# Designing a minibinder for a beta-lactamase hydrolase-like protein

The target is a bacterial beta-lactamase hydrolase-like protein phosphatase-like domain-containing protein, or possibly one domain of it.

Target sequence: MSNTKKVSEDLSAAGQPTPEELKQAAQEGFKSVLNLRSPDEPGFLSDEQQQAQAAGLQYANIPLKPSEANQELTEAAIQEIENLPKPILIHCAAGARAGGIALISNAISEGLTYEEISQKAQELGFNLEQPHLKQFLLEKYIAKQAEKS

Starting minibinder: GEEEEVEFENIEEFTDFFFRQLERGFRERRRRGGGRNRRRAREDEERFLRRMARLYRRFKRQLRRRAAQ

Folding the sequences together gives this model.
């Protein structure tokens, strides 16, 4: 699959897969697909759920518009990752949204320090400058510190 | 450590400040050769997070006061 990056053993991030690429993902051992594209986004494939299920993949859609992404949708995407059978192929149009979400989810589940997150983002070529992702991390770090006091 | 000149209009500004300070500390530690000590790195991050939690609570109080006006 083009532009696919493995974030962890459980999570990979990609741009929009074709039906053939969904079939290939199932053959490679993926169990589910998380689509972050919005139904009104140009190029959204309304039949992707049917194509993923036909390939043997569980499907979920959490619409995360690039210009309107927010805390609630970010949390929803991360919660869906926790519920989906793994490994998950997370995708959007070009892969940038998927990469950010996958990295944040992986960082939370493994308890990574910010230094570890930053190094991993740099190695994978992901950019953590999106405000909603940084805000989500900030709140998780602050909440974790409050539990220790 | 109180920085009197740092005020935040919104959560986005606080968030940007938080991560710039965190990354600055990370770069300074590596410049001094301490970046390979994982125990010290975690202790430094915890100290930073305690400081930031205090600033965050102060910022939230300021937001509540403005919303009540």
């Amino acid at each position: 699959m083009s532009n696919t990056k493995k974030v962890s053993e459980d999570l990979s991030a990609a741009g929009q897969p074709t039906p053939e690429e969904l079939k290939q993902a199932a053959q490679e051992g993926f169990k589910s697909v998380l689509n972050l594209r919005s139904p009104d986004e140009p190029g959204f494939l309304s039949d992707e759920q049917q194509q993923a299920q036909a390939a043997g993949l569980q499907y979920a859609n959490i619409p995360l518009k690039p210009s309107e992404a927010n805390q609630e949708l970010t949390e929803a995407a991360i919660q869906e990752i926790e519920n989906l059978p793994k490994p998950i192929l997370i995708h959007c149009a070009a892969g940038a949204r998927a990469g950010g979400i996958a990295l944040i989810s992986n960082a939370i589940s493994e308890g990574l320090t910010y230094e570890e997150i930053s190094q991993k983002a740099q190695e994978l070529g992901f950019n953590l400058e999106q405000p909603h992702l940084k805000q989500f991390l900030l709140e998780k770090y602050i909440a974790k510190q409050a539990e220790k006091s | 450590g109180e920085e009197e000149e740092v005020e935040f209009e919104n959560i986005e500004e606080f968030t940007d400040f938080f991560f710039r300070q965190l990354e600055r500390g990370f770069r300074e530690r590596r410049r001094r050769g301490g970046g390979r000590n994982r125990r010290r790195a975690r202790e430094d991050e915890e100290r930073f997070l305690r400081r930031m939690a205090r600033l965050y609570r102060r910022f939230k109080r300021q937001l509540r006061r403005r919303a009540a006006q």

Every structure and outcome here comes from a prediction model, and none has been measured.

## Round 1

Problem: R42, in the binder's second helix, rests against target T113 and forms a salt bridge with target E116. What does reversing its charge with R42E do?

Solution: The change is computed to be unfavorable, so the starting sequence remains the working design. The model cannot place the variant reliably. Glutamate probably turns attraction to target E116 into repulsion.

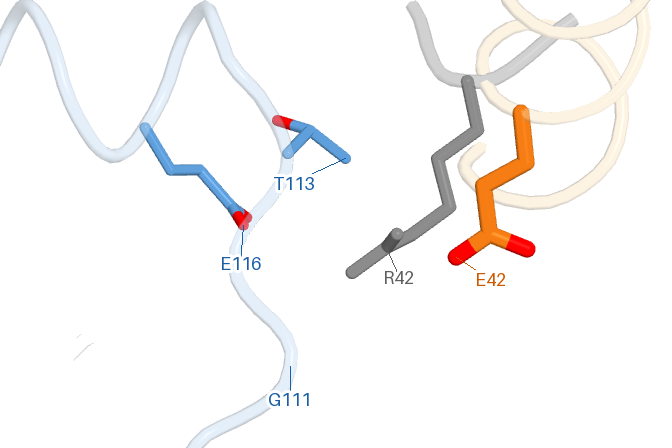
R42E near target G111, T113 and E116, with the old side chain gray, the new one orange and target residues blue. These views use one predicted model apiece and draw its polar contacts as dashes; the text counts only contacts that most of the models share.

## Round 2

Problem: E23, in the binder's first helix, hydrogen-bonds to target Y114. Can the similarly sized amide of E23Q do the same job?

Solution: The prediction is unfavorable, the binding position becomes uncertain, and E23 stays. A charged carboxylate generally accepts a tyrosine's hydrogen bond more strongly than an amide does, which may matter here.

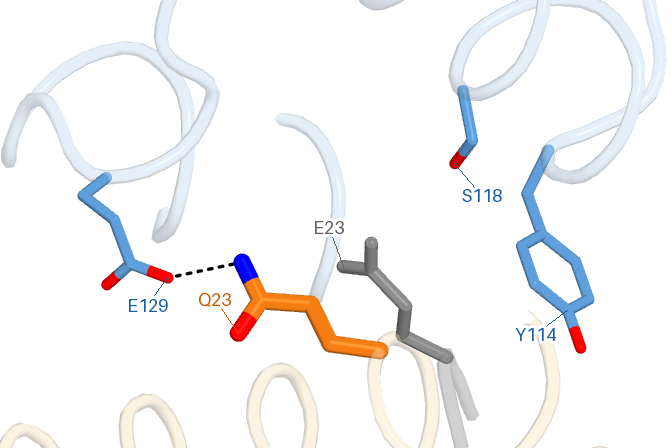
E23Q with target Y114, S118 and E129.

## Round 3

Problem: Binder L22 in the first helix touches target Y114, and binder L49 in the second touches target Y141 and Q145. How do L22Y and L49F fare together?

Solution: This pair is computed to be unfavorable and is dropped. No dependable arrangement emerges. Aromatic rings may crowd spaces that fit leucine, though either change could be responsible.

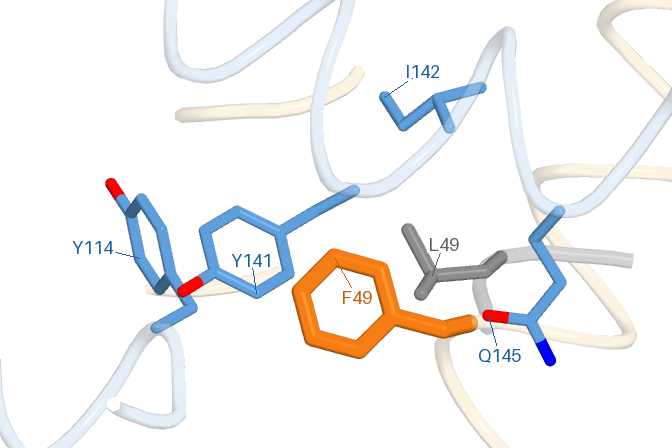
L49F with target Y114, Y141, I142 and Q145.

## Round 4

Problem: Binder L22 lies against target Y114, while binder M52 in the second helix only grazes target I142. What follows from L22Q with M52R?

Solution: The computed effect is strongly unfavorable, and both are discarded. The binder's placement is unclear. Two hydrophobic side chains become polar at once, which could disturb the interface or the packing between the binder's helices.

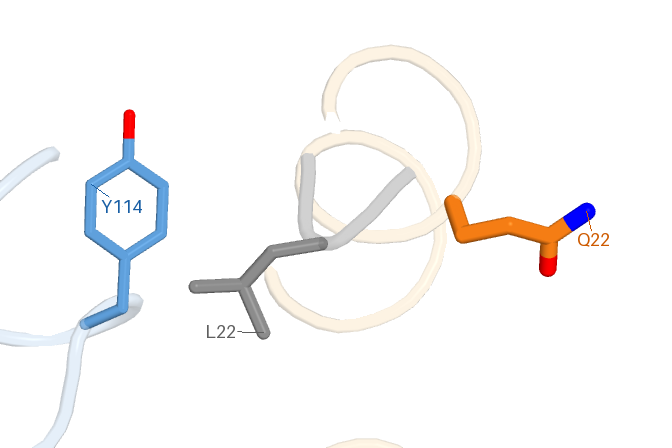
L22Q with target Y114, the variant laid onto the earlier design's pose.

## Round 5

Problem: T15, in the binder's first helix, sits against target K134, Q135 and L138. What happens when T15V swaps its hydroxyl for a methyl group?

Solution: T15V is computed to be favorable and enters the working design. Valine touches the same three residues, and its nonpolar surface probably suits target L138 and the carbon stem of K134 better.

Elsewhere, binder R42 gains a hydrogen bond to the target G111 backbone, and binder E45 settles against target Y114. Binder Y56 gains a hydrogen bond to target E139 but leaves target L138.

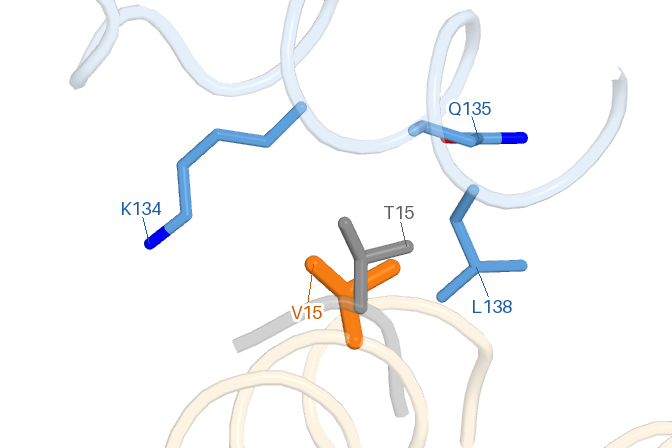
T15V with target K134, Q135 and L138.

## Round 6

Problem: E45, in the binder's second helix, touches target T113 and Y114 and hydrogen-bonds to the Y114 backbone. What is the effect of E45Q?

Solution: On its own, the change is computed to be strongly unfavorable, and it is set aside. The model finds no convincing placement. Glutamine can also hydrogen-bond to a backbone, so the contacts alone do not explain the result.

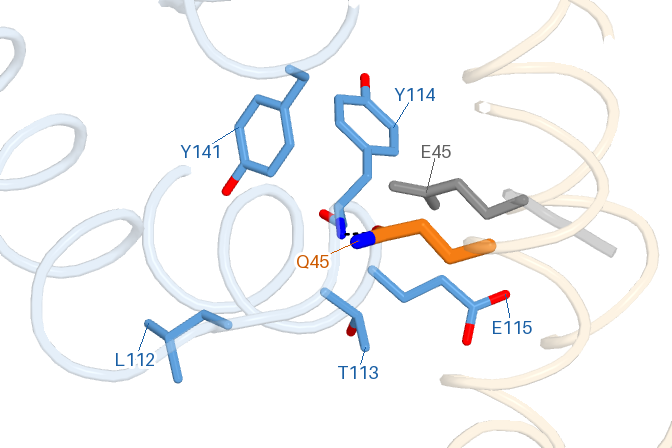
E45Q with target L112, T113, Y114, E115 and Y141.

## Round 7

Problem: Binder R40, in the second helix, has no lasting target contact, while binder E45 holds target T113 and Y114. What if R40S accompanies E45Q?

Solution: Together they are computed to be favorable, and both are carried forward. Q45 keeps the T113 contact and the backbone hydrogen bond, though it no longer packs against Y114. Binder E23 now does, and binder Y56 returns to target L138.

S40 stays off the target, yet it is the only difference from round 6. Removing a positive charge along with a negative one may preserve the helix's charge balance, but R40S is not tested alone.

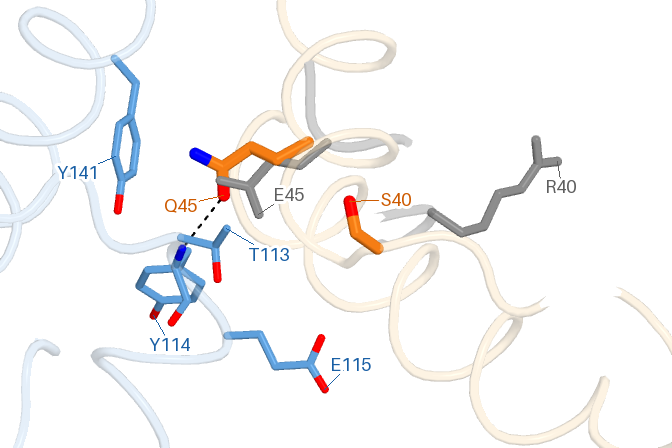
E45Q and R40S with target T113, Y114, E115 and Y141.

## Round 8

Problem: F19, in the binder's first helix, contacts target Y114, K134 and L138. How does F19N compare?

Solution: A strongly unfavorable prediction keeps F19 in place. The variant has no well-defined position on the target. Small, polar asparagine probably cannot cover the largely nonpolar surface spanned by the ring.

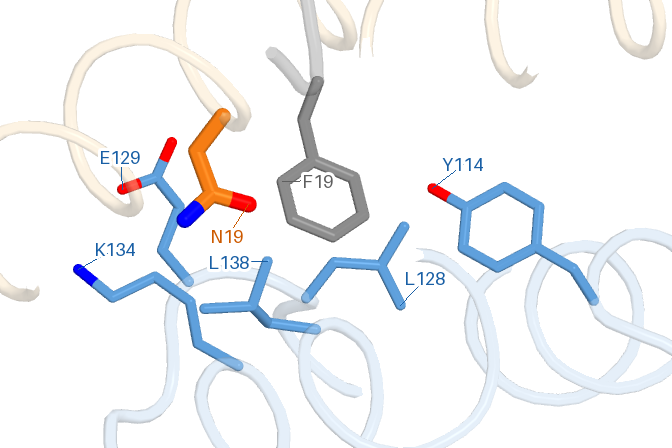
F19N with target Y114, L128, E129, K134 and L138.

## Round 9

Problem: In the binder's first helix, F26 touches target Y114 and E115. In its second, Y56 touches target L138 and I142 and hydrogen-bonds to E139. What comes of F26M with Y56L?

Solution: The combination is computed to be strongly unfavorable and is not kept. Its docking is uncertain. Leucine cannot form the hydrogen bond to target E139, a plausible cost, but the pair does not separate the two effects.

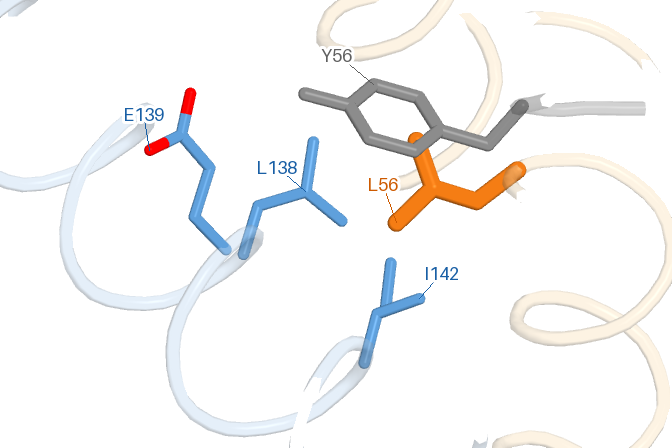
Y56L with target L138, E139 and I142.

## Round 10

Problem: Binder F26 lays its ring against target Y114 and E115. What does the smaller side chain of F26V do?

Solution: The computed outcome is favorable, and V26 joins the working design. Valine touches only target E115, while binder F19 regains contact with target L137. Less bulk may let the first helix seat more comfortably, so a lost contact need not be a cost.

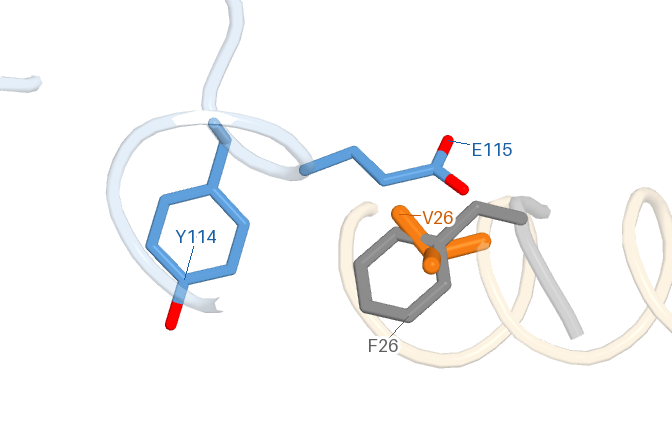
F26V with target Y114 and E115.

## Round 11

Problem: Binder L49 leans on target Y141 and Q145. Does moving its branch point with L49I matter?

Solution: L49I is computed to be about neutral, so leucine remains. Isoleucine keeps both contacts and adds target I142. Either medium-sized aliphatic side chain seems to fit, and the extra contact brings no evident gain.

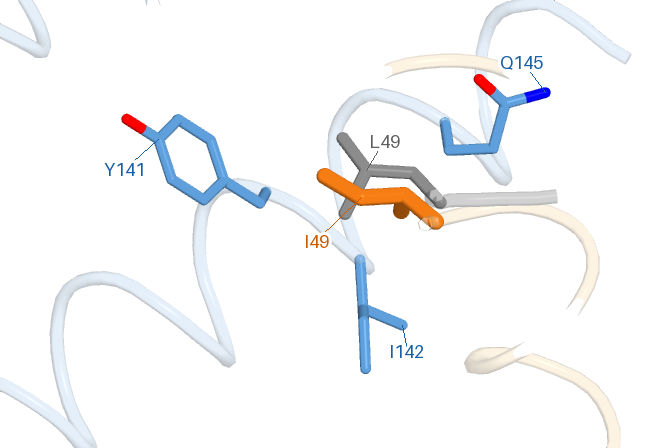
L49I with target Y141, I142 and Q145.

## Round 12

Problem: Binder Y56 covers target L138 and I142 and hydrogen-bonds to target E139. Can the ring of Y56H take over?

Solution: Histidine is computed to be strongly unfavorable, and tyrosine stays. The model cannot settle on a placement. The shorter, more polar ring may neither cover the hydrophobic pair nor reach E139, an explanation that also fits round 9.

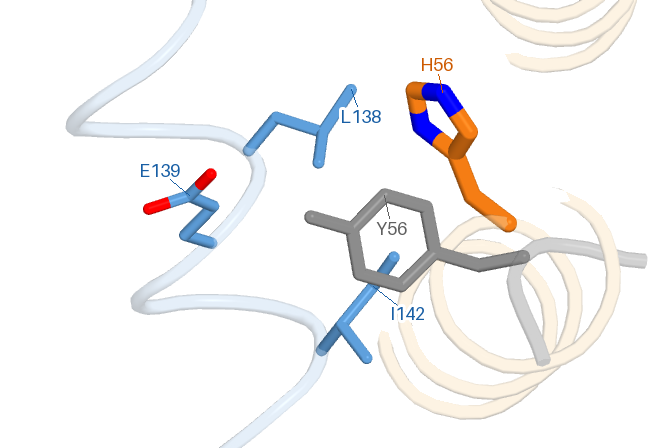
Y56H with target L138, E139 and I142, the variant laid onto the earlier design's pose.

## Round 13

Problem: R27, in the binder's first helix, makes no consistent target contact. What does R27A do?

Solution: The prediction is essentially unchanged, as is the working design. Alanine also stays clear of the target, and since both residues suit a helix, the position appears tolerant.

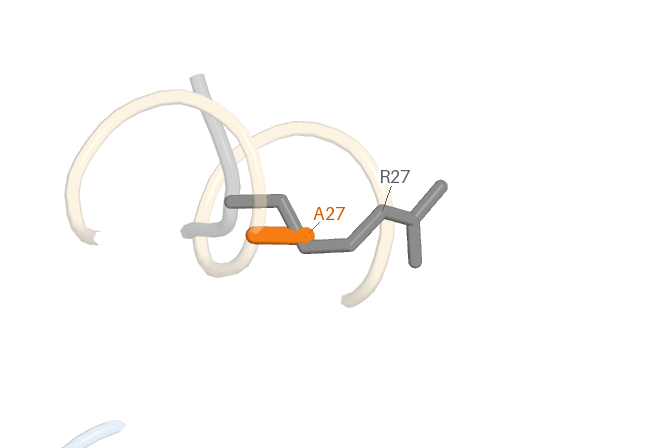
R27A, with no target residue close enough to draw.

## Round 14

Problem: Neither G35, in the loop between the binder's helices, nor E43, in its second helix, steadily touches the target. What about G35A with E43R?

Solution: The pair is computed to be roughly neutral and is not adopted. Neither new residue engages the target, which may be why even a charge reversal passes here.

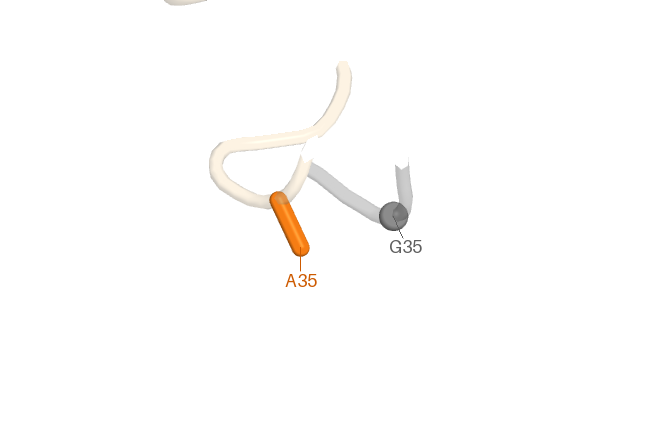
G35A, with no target residue close enough to draw.

## Round 15

Problem: L63, late in the binder's second helix, has no regular partner on the target. How does L63Q fare?

Solution: It is computed to be strongly unfavorable, so L63 is retained. Q63 does not contact the target either, but binder F19 loses target L137 and L138. The leucine may support the binder's own core, and through it the position of the first helix.

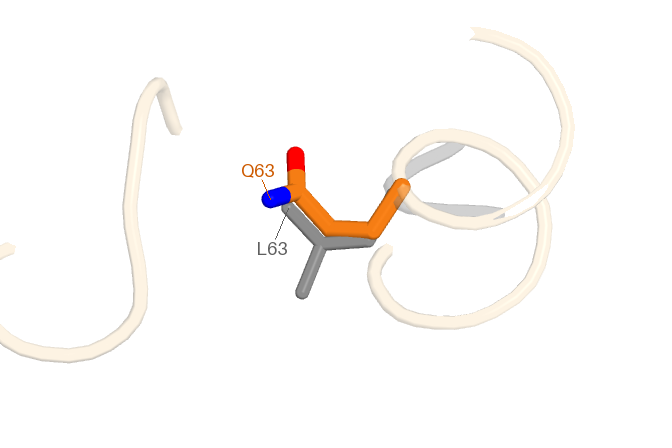
L63Q, with the old binder laid onto the new pose and no target residue close enough to draw.

## Round 16

Problem: G1 and E2 begin the binder's chain and have no steady target contacts. What do G1R and E2P bring?

Solution: The computed effect is unfavorable, and the original residues stay. Neither replacement holds the target, so contacts offer no explanation.

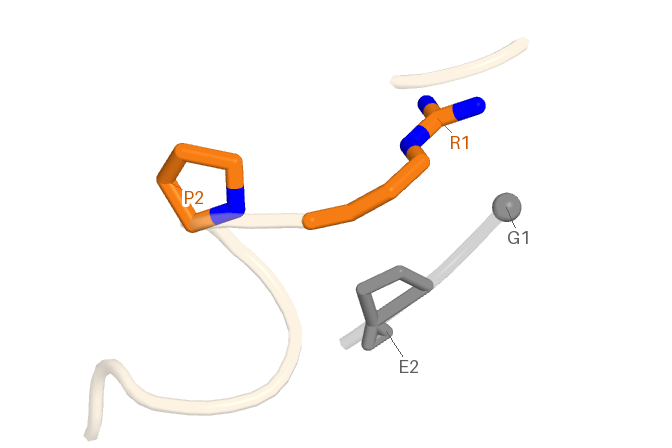
G1R and E2P, with the old binder laid onto the new pose and no target residue close enough to draw.

## Round 17

Problem: G34 lies in the binder's connecting loop, without a lasting target contact. What happens with G34L?

Solution: Leucine here is computed to be unfavorable and is left out. It finds no target partner. Glycine permits backbone angles that leucine resists, and the turn may depend on them.

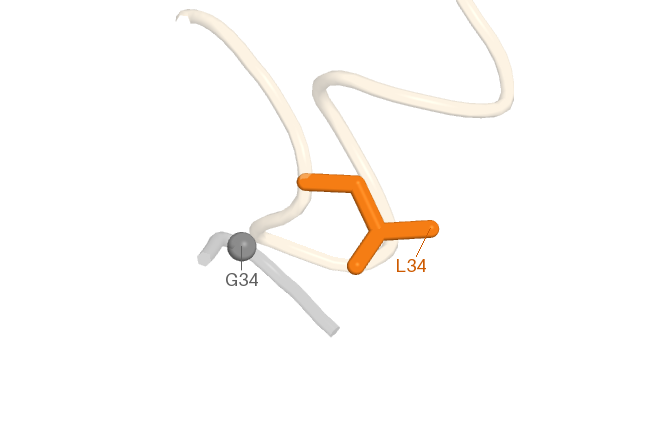
G34L, with no target residue close enough to draw.

## Round 18

Problem: E7, in the loop before the binder's first helix, has no stable contact with the target. What does E7T do?

Solution: The change is computed to make little difference and is not carried forward. T7 remains off the interface. Binder R30 gains a hydrogen bond to target Q119, without apparent benefit.

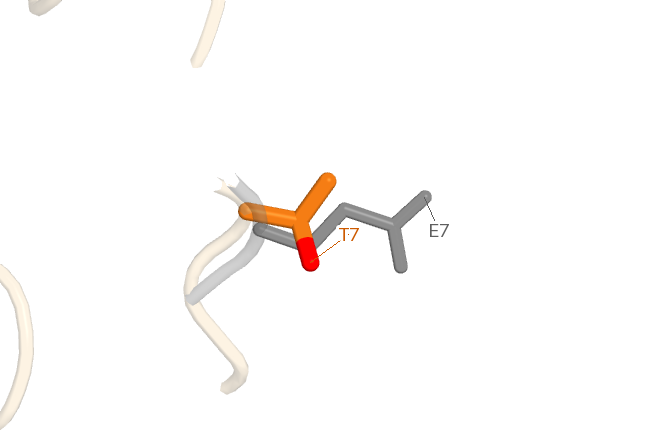
E7T, with no target residue close enough to draw.

## What the predictions favor

The best design overall comes from round 10 and carries T15V, F26V, R40S and E45Q. It is computed to be far more favorable than the start, with a confidently predicted interface.

Final minibinder: GEEEEVEFENIEEFVDFFFRQLERGVRERRRRGGGRNRRSAREDQERFLRRMARLYRRFKRQLRRRAAQ

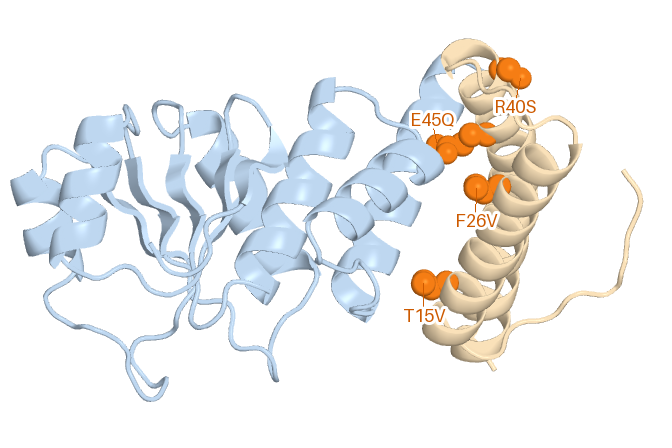
The final complex, with the target pale blue, the binder pale orange and side chains that differ from the start as orange spheres.

The predictions favor nonpolar cover for target Y114, L137, L138, Y141 and I142 and the neighboring K134. Binder F19 spans much of this surface, assisted by F14, F18 and L22. Valine suits binder positions 15 and 26, and leucine or isoleucine suits 49. Binder position 56 favors tyrosine, which combines hydrophobic contact with a hydrogen bond to target E139.

Polar contacts complete the modelled interface. Binder E23 and Q45 hydrogen-bond to target Y114, although glutamine at 45 is favored only alongside S40. Binder R42 bonds to the target G111 backbone. Binder R29, R30 and R36 pair with target E115, binder R38 with target E116, and binder E46 with target K148.

In the binder, the predictions argue against an acid at 42, an amide at 19 or 23, histidine at 56, and the tested pairs that replace L22. They also favor keeping L63 and G34, which probably help shape the binder without touching the target.